# Editing an antibody Fv against NADH-quinone oxidoreductase

A tryptophan on a helix is the landmark of this site on NADH-quinone oxidoreductase from Acidobacteriota. A glutamate follows it along the helix, and the neighbouring loops carry leucines, prolines and some charged residues. The binder is an antibody Fv. All structures and binding effects described here come from computation, not from experiment.

Target sequence, possibly a single domain: MTAVDRFPVEPRFELNYHLLSIPHRARLRLKVRVGGSDPVVDSLNAVWPAANWHEREIFDLFGVRFEGHPDLRRILMPEDWEGHPLRKDYPVEGFR

Starting design: VH: QVQLQQSGSELVRPGASVKLSCKASGYTFTDYRMHWVKQRPGQGLEWIGTIRIVYNYTYYDEKFKNKATLTVDTSSSTAFMQLSSLTSEDSAVYFCTRDAMTDEVGMAFDYWGQGTLVTVSA VL: QAVVTQESALTTSPGETVTLTCRSSTGAVTTRNYANWVQEKPDHFFTGLIGDTNKRLPGVPARFSGSLIGHKAALTITGAQTEDESVYFCALLYALRWVFGGGTKLTVL

The two are predicted to dock like this:
Amino acid sequence: MTAVDRFPVEPRFELNYHLLSIPHRARLRLKVRVGGSDPVVDSLNAVWPAANWHEREIFDLFGVRFEGHPDLRRILMPEDWEGHPLRKDYPVEGFR
Amino acid sequence: QVQLQQSGSELVRPGASVKLSCKASGYTFTDYRMHWVKQRPGQGLEWIGTIRIVYNYTYYDEKFKNKATLTVDTSSSTAFMQLSSLTSEDSAVYFCTRDAMTDEVGMAFDYWGQGTLVTVSA
Amino acid sequence: QAVVTQESALTTSPGETVTLTCRSSTGAVTTRNYANWVQEKPDHFFTGLIGDTNKRLPGVPARFSGSLIGHKAALTITGAQTEDESVYFCALLYALRWVFGGGTKLTVL
């Protein structure tokens, strides 16, 4: 699971899901587009536990929120860090 | 079988630069982060920096920000660290180590390269 | 500028329980520090043991466990074995920065 910031294009964020069914030898790729003004999408944690870590990383670096995630917190940046460093409009020097 | 194979030892002069390599195998290279760590005799371990490979996003300890540069070549599954303006303080063993990034563990230094000795000598 | 402090040396015997500690200069160690434990064996052979405070990495013997005790991260070896004689490093995350402790030399006699 990865994210792309398409700024200045809307919908701004693209989430890329790569799912593999070993019993059926099948691959599924999902692309989900999320608007930039209030970027939120449902968490996959309840049906795909492996998403837990990836959703926390994407929230931290891009600022996309995942509704229903059991522990959606910043894992790389401080809790009080201003902004999301992989957004294309993030300042070169950061906010602080 | 995850393996991190580092380049051979380096003997370099002060003021020079050196580029160390870390070839990864046994896993999907771009799915993980790679850390670099310095070990000086009697000094323990120092974290230098990390690259999140899929995003080409790097971050460093402040004291290495102007010393180390982390890059990757995804076609060869190889991480690199360049050290610039070498001094005797840069003489150390340098390790690459993978961040675990599993749904069970999150962040862990799980696999380590064998280390590369850098000796800075006049 | 956090400092991470470990015991410099500990001695134990085969079959004993020993606990190594990892202290932060900035205050209590919490789960937000994502405490790691790493083992160094001779000739710079490093292996991860514990991530995320208490999560044993795959292939690590069950006698190794991680925890938070008394505002410190801790590595407990329950029933130490002679092959556990090693140097053990902890690492704590402070925002984007990892800080390693000085390492604990464990002797098993």

Numbering runs sequentially along each chain, without an antibody numbering scheme. Binder residues are marked VH or VL, and unmarked residues belong to the target. Each variant is made from the running best and compared with it, beginning with the starting design.

## 1. VH Arg52Lys, Tyr57Val, Met101Glu and Gly106Tyr

Predicted affinity falls with these four edits. In the starting design, VH Arg52 forms a salt bridge with Glu57, and VH Tyr57 rests on Pro85 and Leu86, both from CDR-H2. In CDR-H3, VH Met101 lies against Trp53, which VH Gly106 only grazes. The variant cannot be placed reliably on the target, so there are no new contacts to read, and no single edit can take the blame.

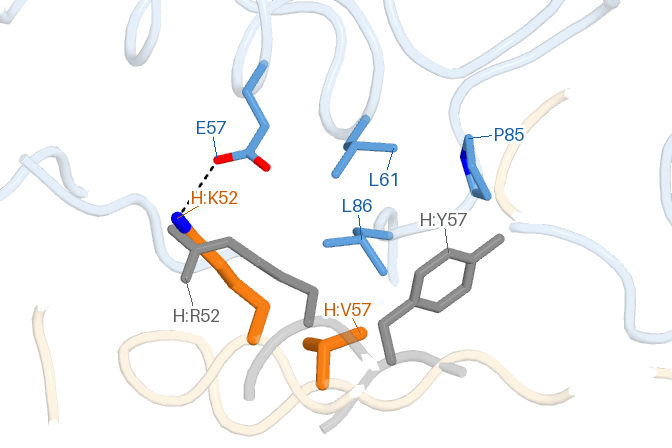
VH Tyr57Val and Arg52Lys near Glu57, Leu61, Pro85 and Leu86, with old side chains in gray, new ones in orange and target residues in blue. Throughout, dashed lines are the polar contacts of just the one model drawn; the text goes by what most predictions agree on, which may be fewer bonds.

## 2. VH Arg52Lys

With VH Arg52Lys alone, predicted binding is reduced. Again the model finds no dependable binding mode. Lysine keeps the positive charge, so charge alone seems insufficient here. Arginine reaches farther, and its flat guanidinium group can offer a carboxylate paired hydrogen bonds, which may be what suits Glu57.

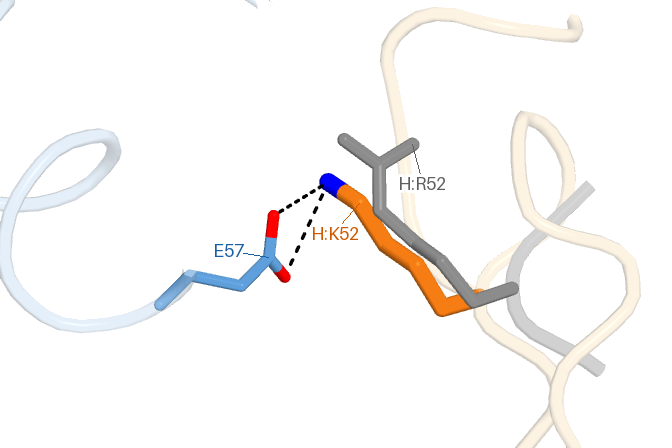
VH Arg52Lys beside Glu57.

## 3. VH Arg52Lys, Val54Thr, Tyr57Phe and VL Arg32His

This combination is predicted to destabilize the complex. Besides the positions already described, it alters VH Val54, which touches Thr2, and VL Arg32 in CDR-L1, which pairs with Glu79 while sitting close to the like-charged Arg73. The variant's placement is uncertain. Since VH Arg52Lys is unfavorable by itself, the result says little about the other edits, and the starting design remains the running best.

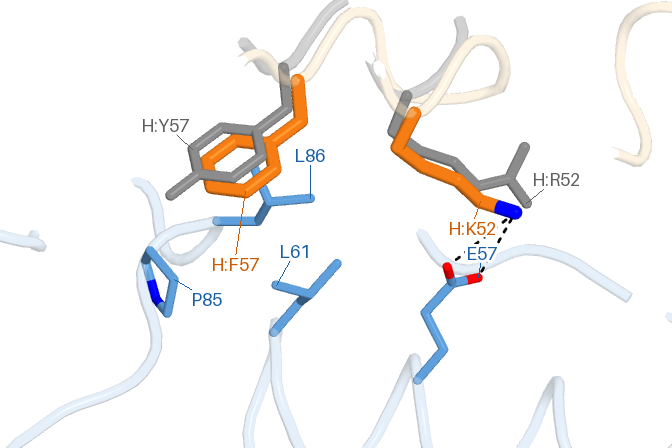
VH Tyr57Phe and Arg52Lys with Glu57, Leu61, Pro85 and Leu86.

## 4. VH Arg33Tyr

Predicted affinity rises with VH Arg33Tyr. The arginine at this CDR-H1 position only brushes Glu57 and Leu76, whereas tyrosine lies against both and hydrogen-bonds to Glu57. An arginine near a glutamate looks attractive, but this one makes no salt bridge. A rigid ring tipped with a hydroxyl apparently fits the mixed polar and nonpolar surface better. The edit is carried forward.

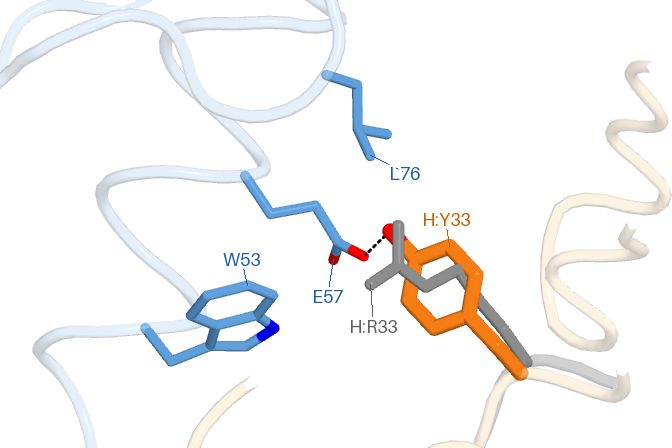
VH Arg33Tyr among Trp53, Glu57 and Leu76.

## 5. VH Tyr55Phe

VH Tyr55Phe makes predicted binding much weaker. The CDR-H2 tyrosine nestles among Thr2, Leu61, Phe62 and Leu86 and hydrogen-bonds to the backbone of Ala3. Phenylalanine lacks only the hydroxyl, yet the complex can no longer be modelled with confidence. That suggests the hydrogen bond helps anchor the loop, and the tyrosine stays.

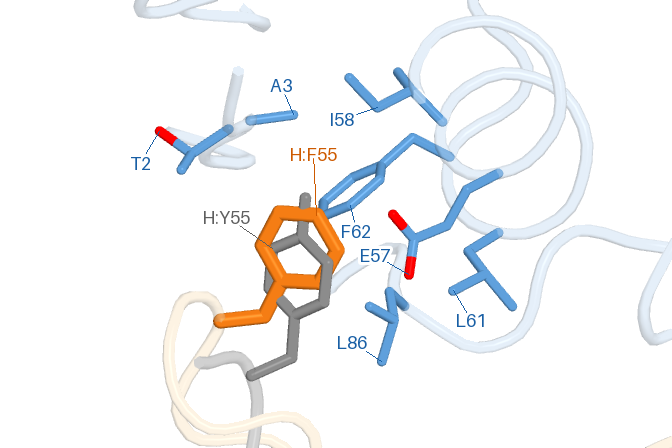
VH Tyr55Phe with Thr2, Ala3, Glu57, Ile58, Leu61, Phe62 and Leu86.

## 6. VH Tyr57Phe and Met101Phe

Together these edits are predicted to stabilize the complex. VH Phe57 keeps Pro85 and Leu86 and adds Leu61, which VH Tyr55 gives up. Where the methionine meets only Trp53, VH Phe101 also reaches His54, Glu57 and Ile75. Nearby, VH Tyr59 gains contact with Leu76.

Both rings plausibly cover nonpolar surface more fully, and the tyrosine at VH 57, unlike that at VH 55, has no hydrogen bond with the target to lose. Their separate contributions are unknown, and both join the running best.

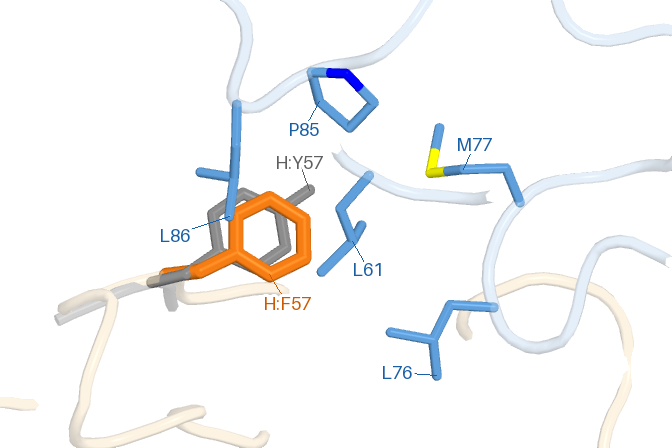
VH Tyr57Phe near Leu61, Leu76, Met77, Pro85 and Leu86.

## 7. VH Tyr33Ile

Predicted affinity falls sharply with VH Tyr33Ile. Isoleucine loses both the hydrogen bond and the packing with Glu57, and hardly reaches Leu76. Neighbouring contacts shift too, including loss of the backbone hydrogen bond between VL Leu96 and Leu76. Hydrophobicity alone does not seem to replace tyrosine's reach and polar tip, so the edit is dropped.

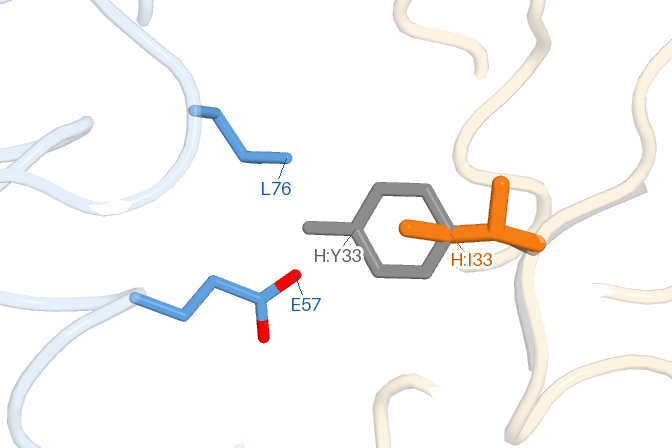
VH Tyr33Ile beside Glu57 and Leu76.

## 8. VH Thr102Val and Gly106Phe

These CDR-H3 edits leave predicted binding essentially unchanged. VH Val102 skims Trp53 just as the threonine does. VH Phe106 makes real contact with Trp53 and Ile75, but VH Phe101 loses Ile75 and VH Met107 loses Trp53. The new ring seems to take over surface its neighbours already cover. Neither edit is kept.

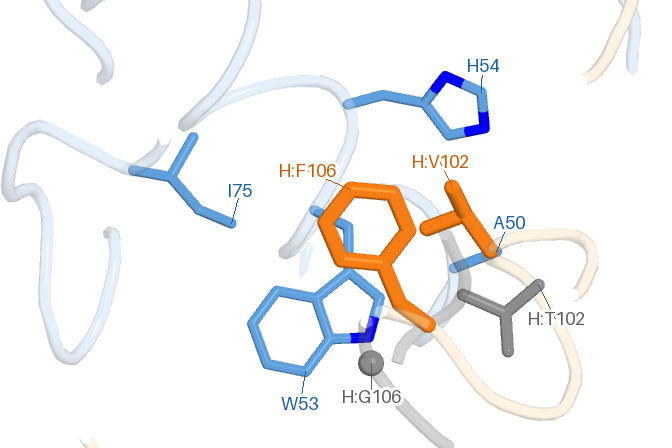
VH Gly106Phe and Thr102Val with Ala50, Trp53, His54 and Ile75.

## 9. VH Asp103Met

VH Asp103Met is expected to enhance affinity. The CDR-H3 aspartate lies against Pro49, Asn52 and Trp53, and methionine retains only Asn52 and Trp53. Also lost are the VH Tyr59 contact with Leu76 and the hydrogen bonds from VL Tyr34 to Arg56 and from VL Leu96 to Leu76.

The contact pattern therefore does not explain the gain. One possibility is that covering a neutral side chain beside the tryptophan costs less than stripping water from a carboxylate with no charged partner. The methionine is carried forward.

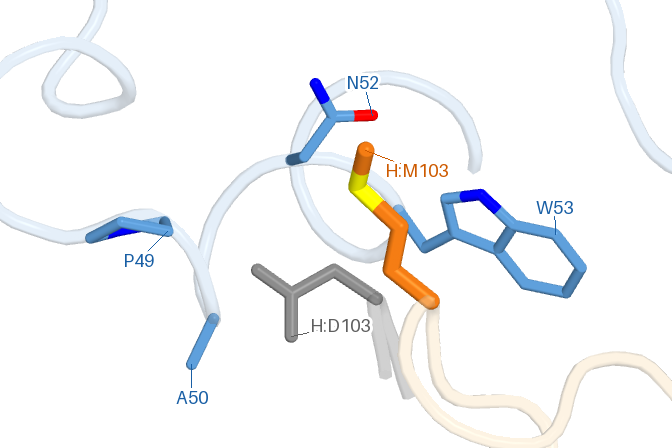
VH Asp103Met near Pro49, Ala50, Asn52 and Trp53.

## 10. VL Ala95Ser

Predicted affinity holds steady with VL Ala95Ser. Either small side chain at this CDR-L3 position sits against Pro78, and the added hydroxyl finds no hydrogen-bond partner on the target. The running best keeps its alanine.

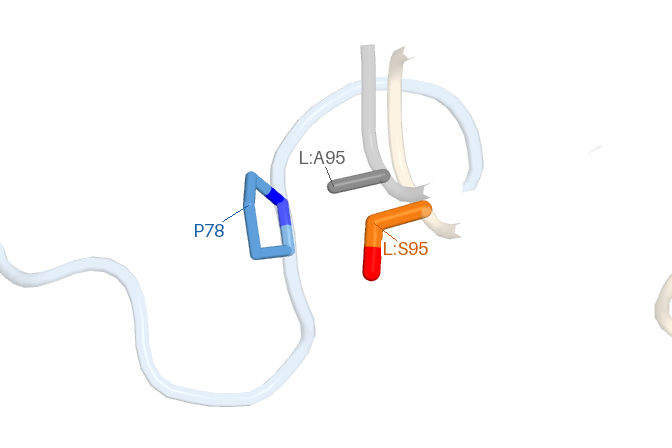
VL Ala95Ser beside Pro78.

## 11. VH Thr58Ile, Thr102Asp and VL Ala95Ser, Leu96Ala

Predicted binding is about the same after these four edits. VH 58 has no lasting target contact in either form, VH 102 stays at the fringe of Trp53, and VL 95 stays on Pro78. VL Ala96 keeps Leu76, trades Met77 for Phe95 and restores the backbone hydrogen bond to Leu76, while VH Phe57 also picks up Phe95. The leucine side chain appears dispensable in this setting, but none of the edits is adopted.

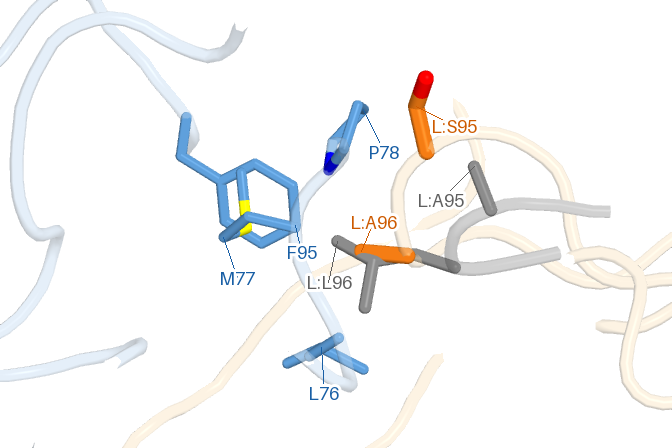
VL Leu96Ala and Ala95Ser with Leu76, Met77, Pro78 and Phe95.

## 12. VH Thr102Asp and VL Leu93Phe, Ala95Ser, Leu96Pro

With this set, predicted binding is improved. VL Phe93 reaches Leu76, where the leucine has no stable target contact. VL Pro96 gives up Met77 but fits against Leu76, Pro78 and Phe95. VH Phe57 gains Leu76 and Phe95, and VH Tyr59 regains Leu76, although VH Tyr33 loses it.

The result looks like a closer nonpolar enclosure of Leu76, perhaps helped by proline stiffening CDR-L3. VH Asp102 and VL Ser95 show no new contacts and also occur in the neutral variant 11. That points toward the phenylalanine and proline without isolating either. All four edits enter the running best.

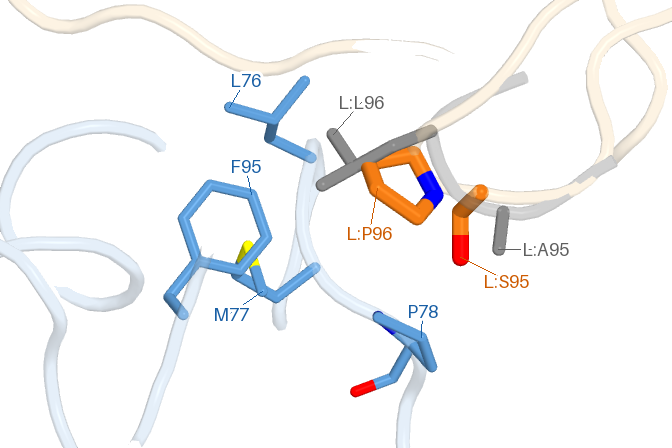
VL Leu96Pro and Ala95Ser with Leu76, Met77, Pro78 and Phe95.

## 13. VH Tyr55Leu

VH Tyr55Leu is predicted to destabilize the complex severely. Leucine still touches Thr2, Phe62 and Leu86, and even adds Glu57, but its side chain cannot hydrogen-bond to the Ala3 backbone. VH Phe57 also slips away from Leu76 and Phe95. As with phenylalanine, a purely nonpolar side chain seems inadequate here, and the edit is discarded.

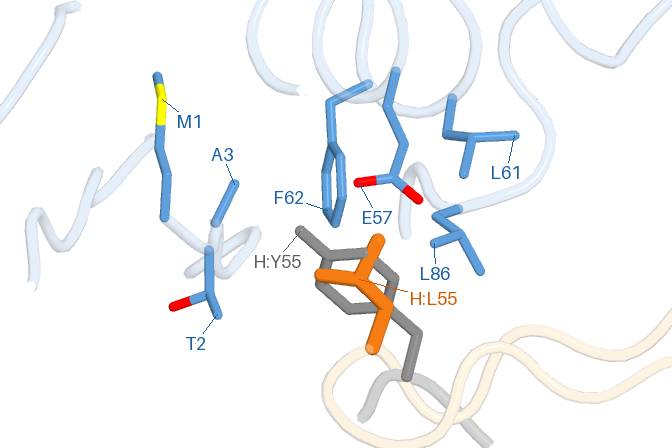
VH Tyr55Leu among Met1, Thr2, Ala3, Glu57, Leu61, Phe62 and Leu86.

## 14. VH Tyr55His

Predicted binding is weaker with VH Tyr55His. Histidine preserves the hydrogen bond to Ala3 and the contacts with Thr2, Phe62 and Leu86, and VH Tyr60 and Ala68 pick up Arg96. Keeping the hydrogen bond may be why the penalty is milder than for phenylalanine or leucine. The contacts do not account for the remaining loss, though a smaller, more polar ring may fill the space less well. Tyrosine is retained.

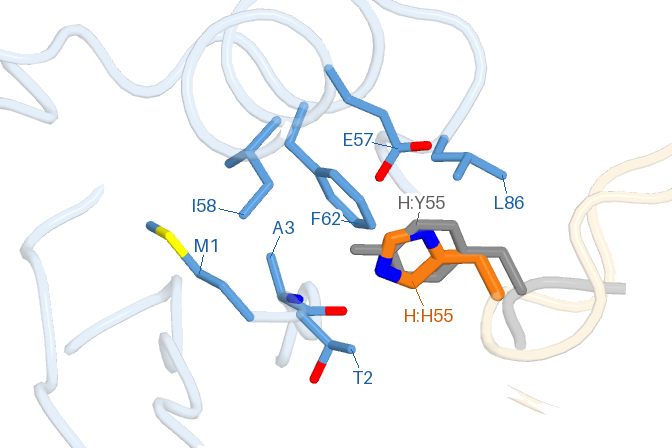
VH Tyr55His among Met1, Thr2, Ala3, Glu57, Ile58, Phe62 and Leu86.

## 15. VH Met103Asp and VL Arg32Gly

This pair is expected to reduce affinity. The restored VH Asp103 touches Trp53 but not Asn52. VL Gly32 escapes the like-charge approach to Arg73, but also forfeits the salt bridge with Glu79, and VH Phe57 and Tyr59 both lose Phe95. Variant 9 already favors methionine at VH 103, so the cost of removing the arginine cannot be separated out. Neither edit is kept.

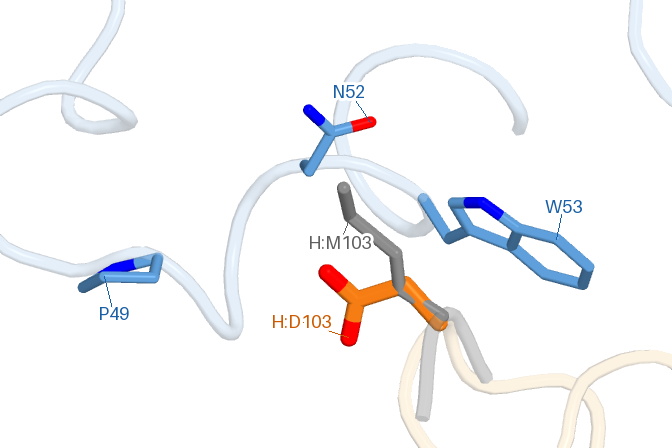
VH Met103Asp near Pro49, Asn52 and Trp53.

## 16. VH Tyr33Glu, Tyr59Phe, Gly106Asp and VL Tyr34Leu

Predicted affinity falls steeply with this group. In the running best, VH Tyr33 hydrogen-bonds to Glu57, VH Tyr59 covers Leu76 and Phe95, VL Tyr34 leans on Trp53, and VH Gly106 lies at its edge. The variant yields no trustworthy complex. A glutamate facing Glu57 and an aspartate beside Trp53 are both chemically suspect, but the cause is unresolved, and all four edits are dropped.

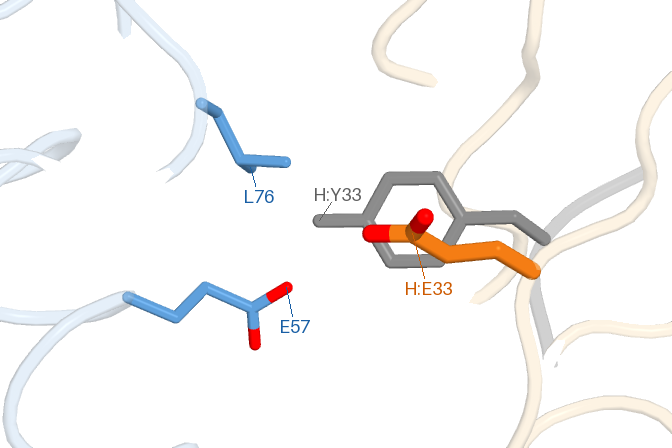
VH Tyr33Glu beside Glu57 and Leu76.

## 17. VH Phe101Leu and VL Pro96Tyr

For these two edits, predicted binding is reduced. VH Leu101 keeps Trp53 but loses Glu57 and Ile75. VL Tyr96 keeps Pro78 and makes a backbone hydrogen bond with Leu76, but loses the packing against Leu76 and Phe95. VL Tyr34 also recovers its hydrogen bond to Arg56. The lost packing seems to outweigh the added bonds, though either edit could be responsible, and the running best stands.

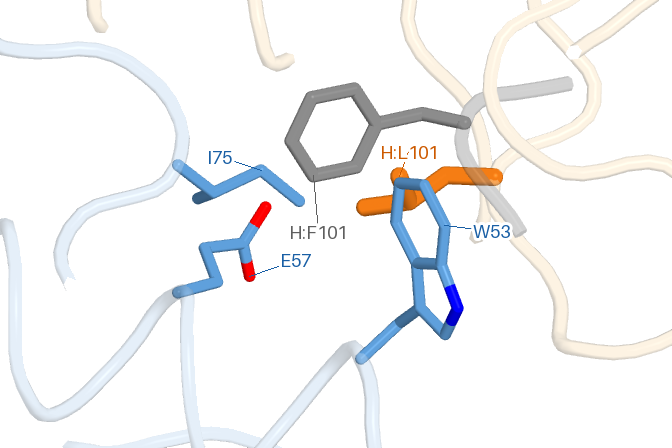
VH Phe101Leu with Trp53, Glu57 and Ile75.

## The final design

The best design overall is variant 12. It carries VH Arg33Tyr, Tyr57Phe, Met101Phe, Thr102Asp and Asp103Met, with VL Leu93Phe, Ala95Ser and Leu96Pro. Its predicted binding is much stronger than that of the starting design, and its interface is modelled with confidence.

Final sequence: VH: QVQLQQSGSELVRPGASVKLSCKASGYTFTDYYMHWVKQRPGQGLEWIGTIRIVYNFTYYDEKFKNKATLTVDTSSSTAFMQLSSLTSEDSAVYFCTRDAFDMEVGMAFDYWGQGTLVTVSA VL: QAVVTQESALTTSPGETVTLTCRSSTGAVTTRNYANWVQEKPDHFFTGLIGDTNKRLPGVPARFSGSLIGHKAALTITGAQTEDESVYFCALFYSPRWVFGGGTKLTVL

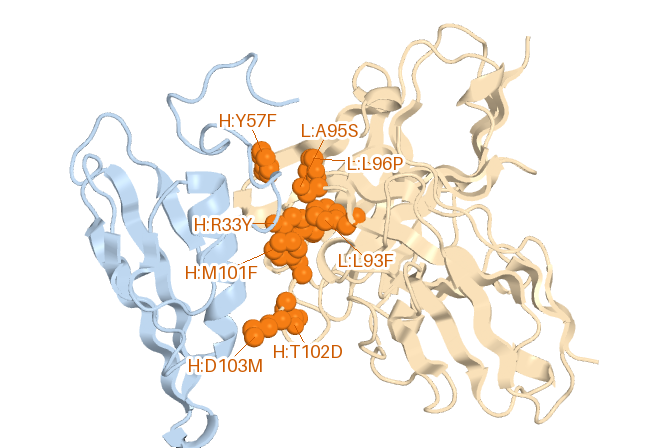
The whole final complex, with the target in pale blue, the binder in pale orange and side chains that differ from the start as orange spheres.

## What this target wants from a binder

The predictions favor precise polar anchors, and single edits give the clearest evidence for them. Glu57 is best served by arginine at VH 52 and tyrosine at VH 33. The Ala3 backbone calls for a hydrogen-bonding side chain at VH 55, where tyrosine also fits against Thr2, Phe62 and Leu86.

Around these anchors, the models prefer nonpolar coverage. Trp53 is met by VH Phe101, Met103 and Met107 and by VL Tyr34, with methionine favored over aspartate at VH 103. Leu76 and its neighbours suit the rings of VH Phe57, VH Tyr59, VL Phe93 and VL Pro96, although their individual contributions are untested. At the rim, VL Arg32 pairs with Glu79 and framework VH Lys65 hydrogen-bonds with Arg96, while VH 102 and VL 95 appear tolerant of the substitutions tried.

The predictions argue against lysine at VH 52, against replacing the tyrosines at VH 33 and 55, and against an unpaired negative charge pressed onto Trp53 from VH 103. They also show little benefit from extra bulk that merely displaces a neighbour's contacts.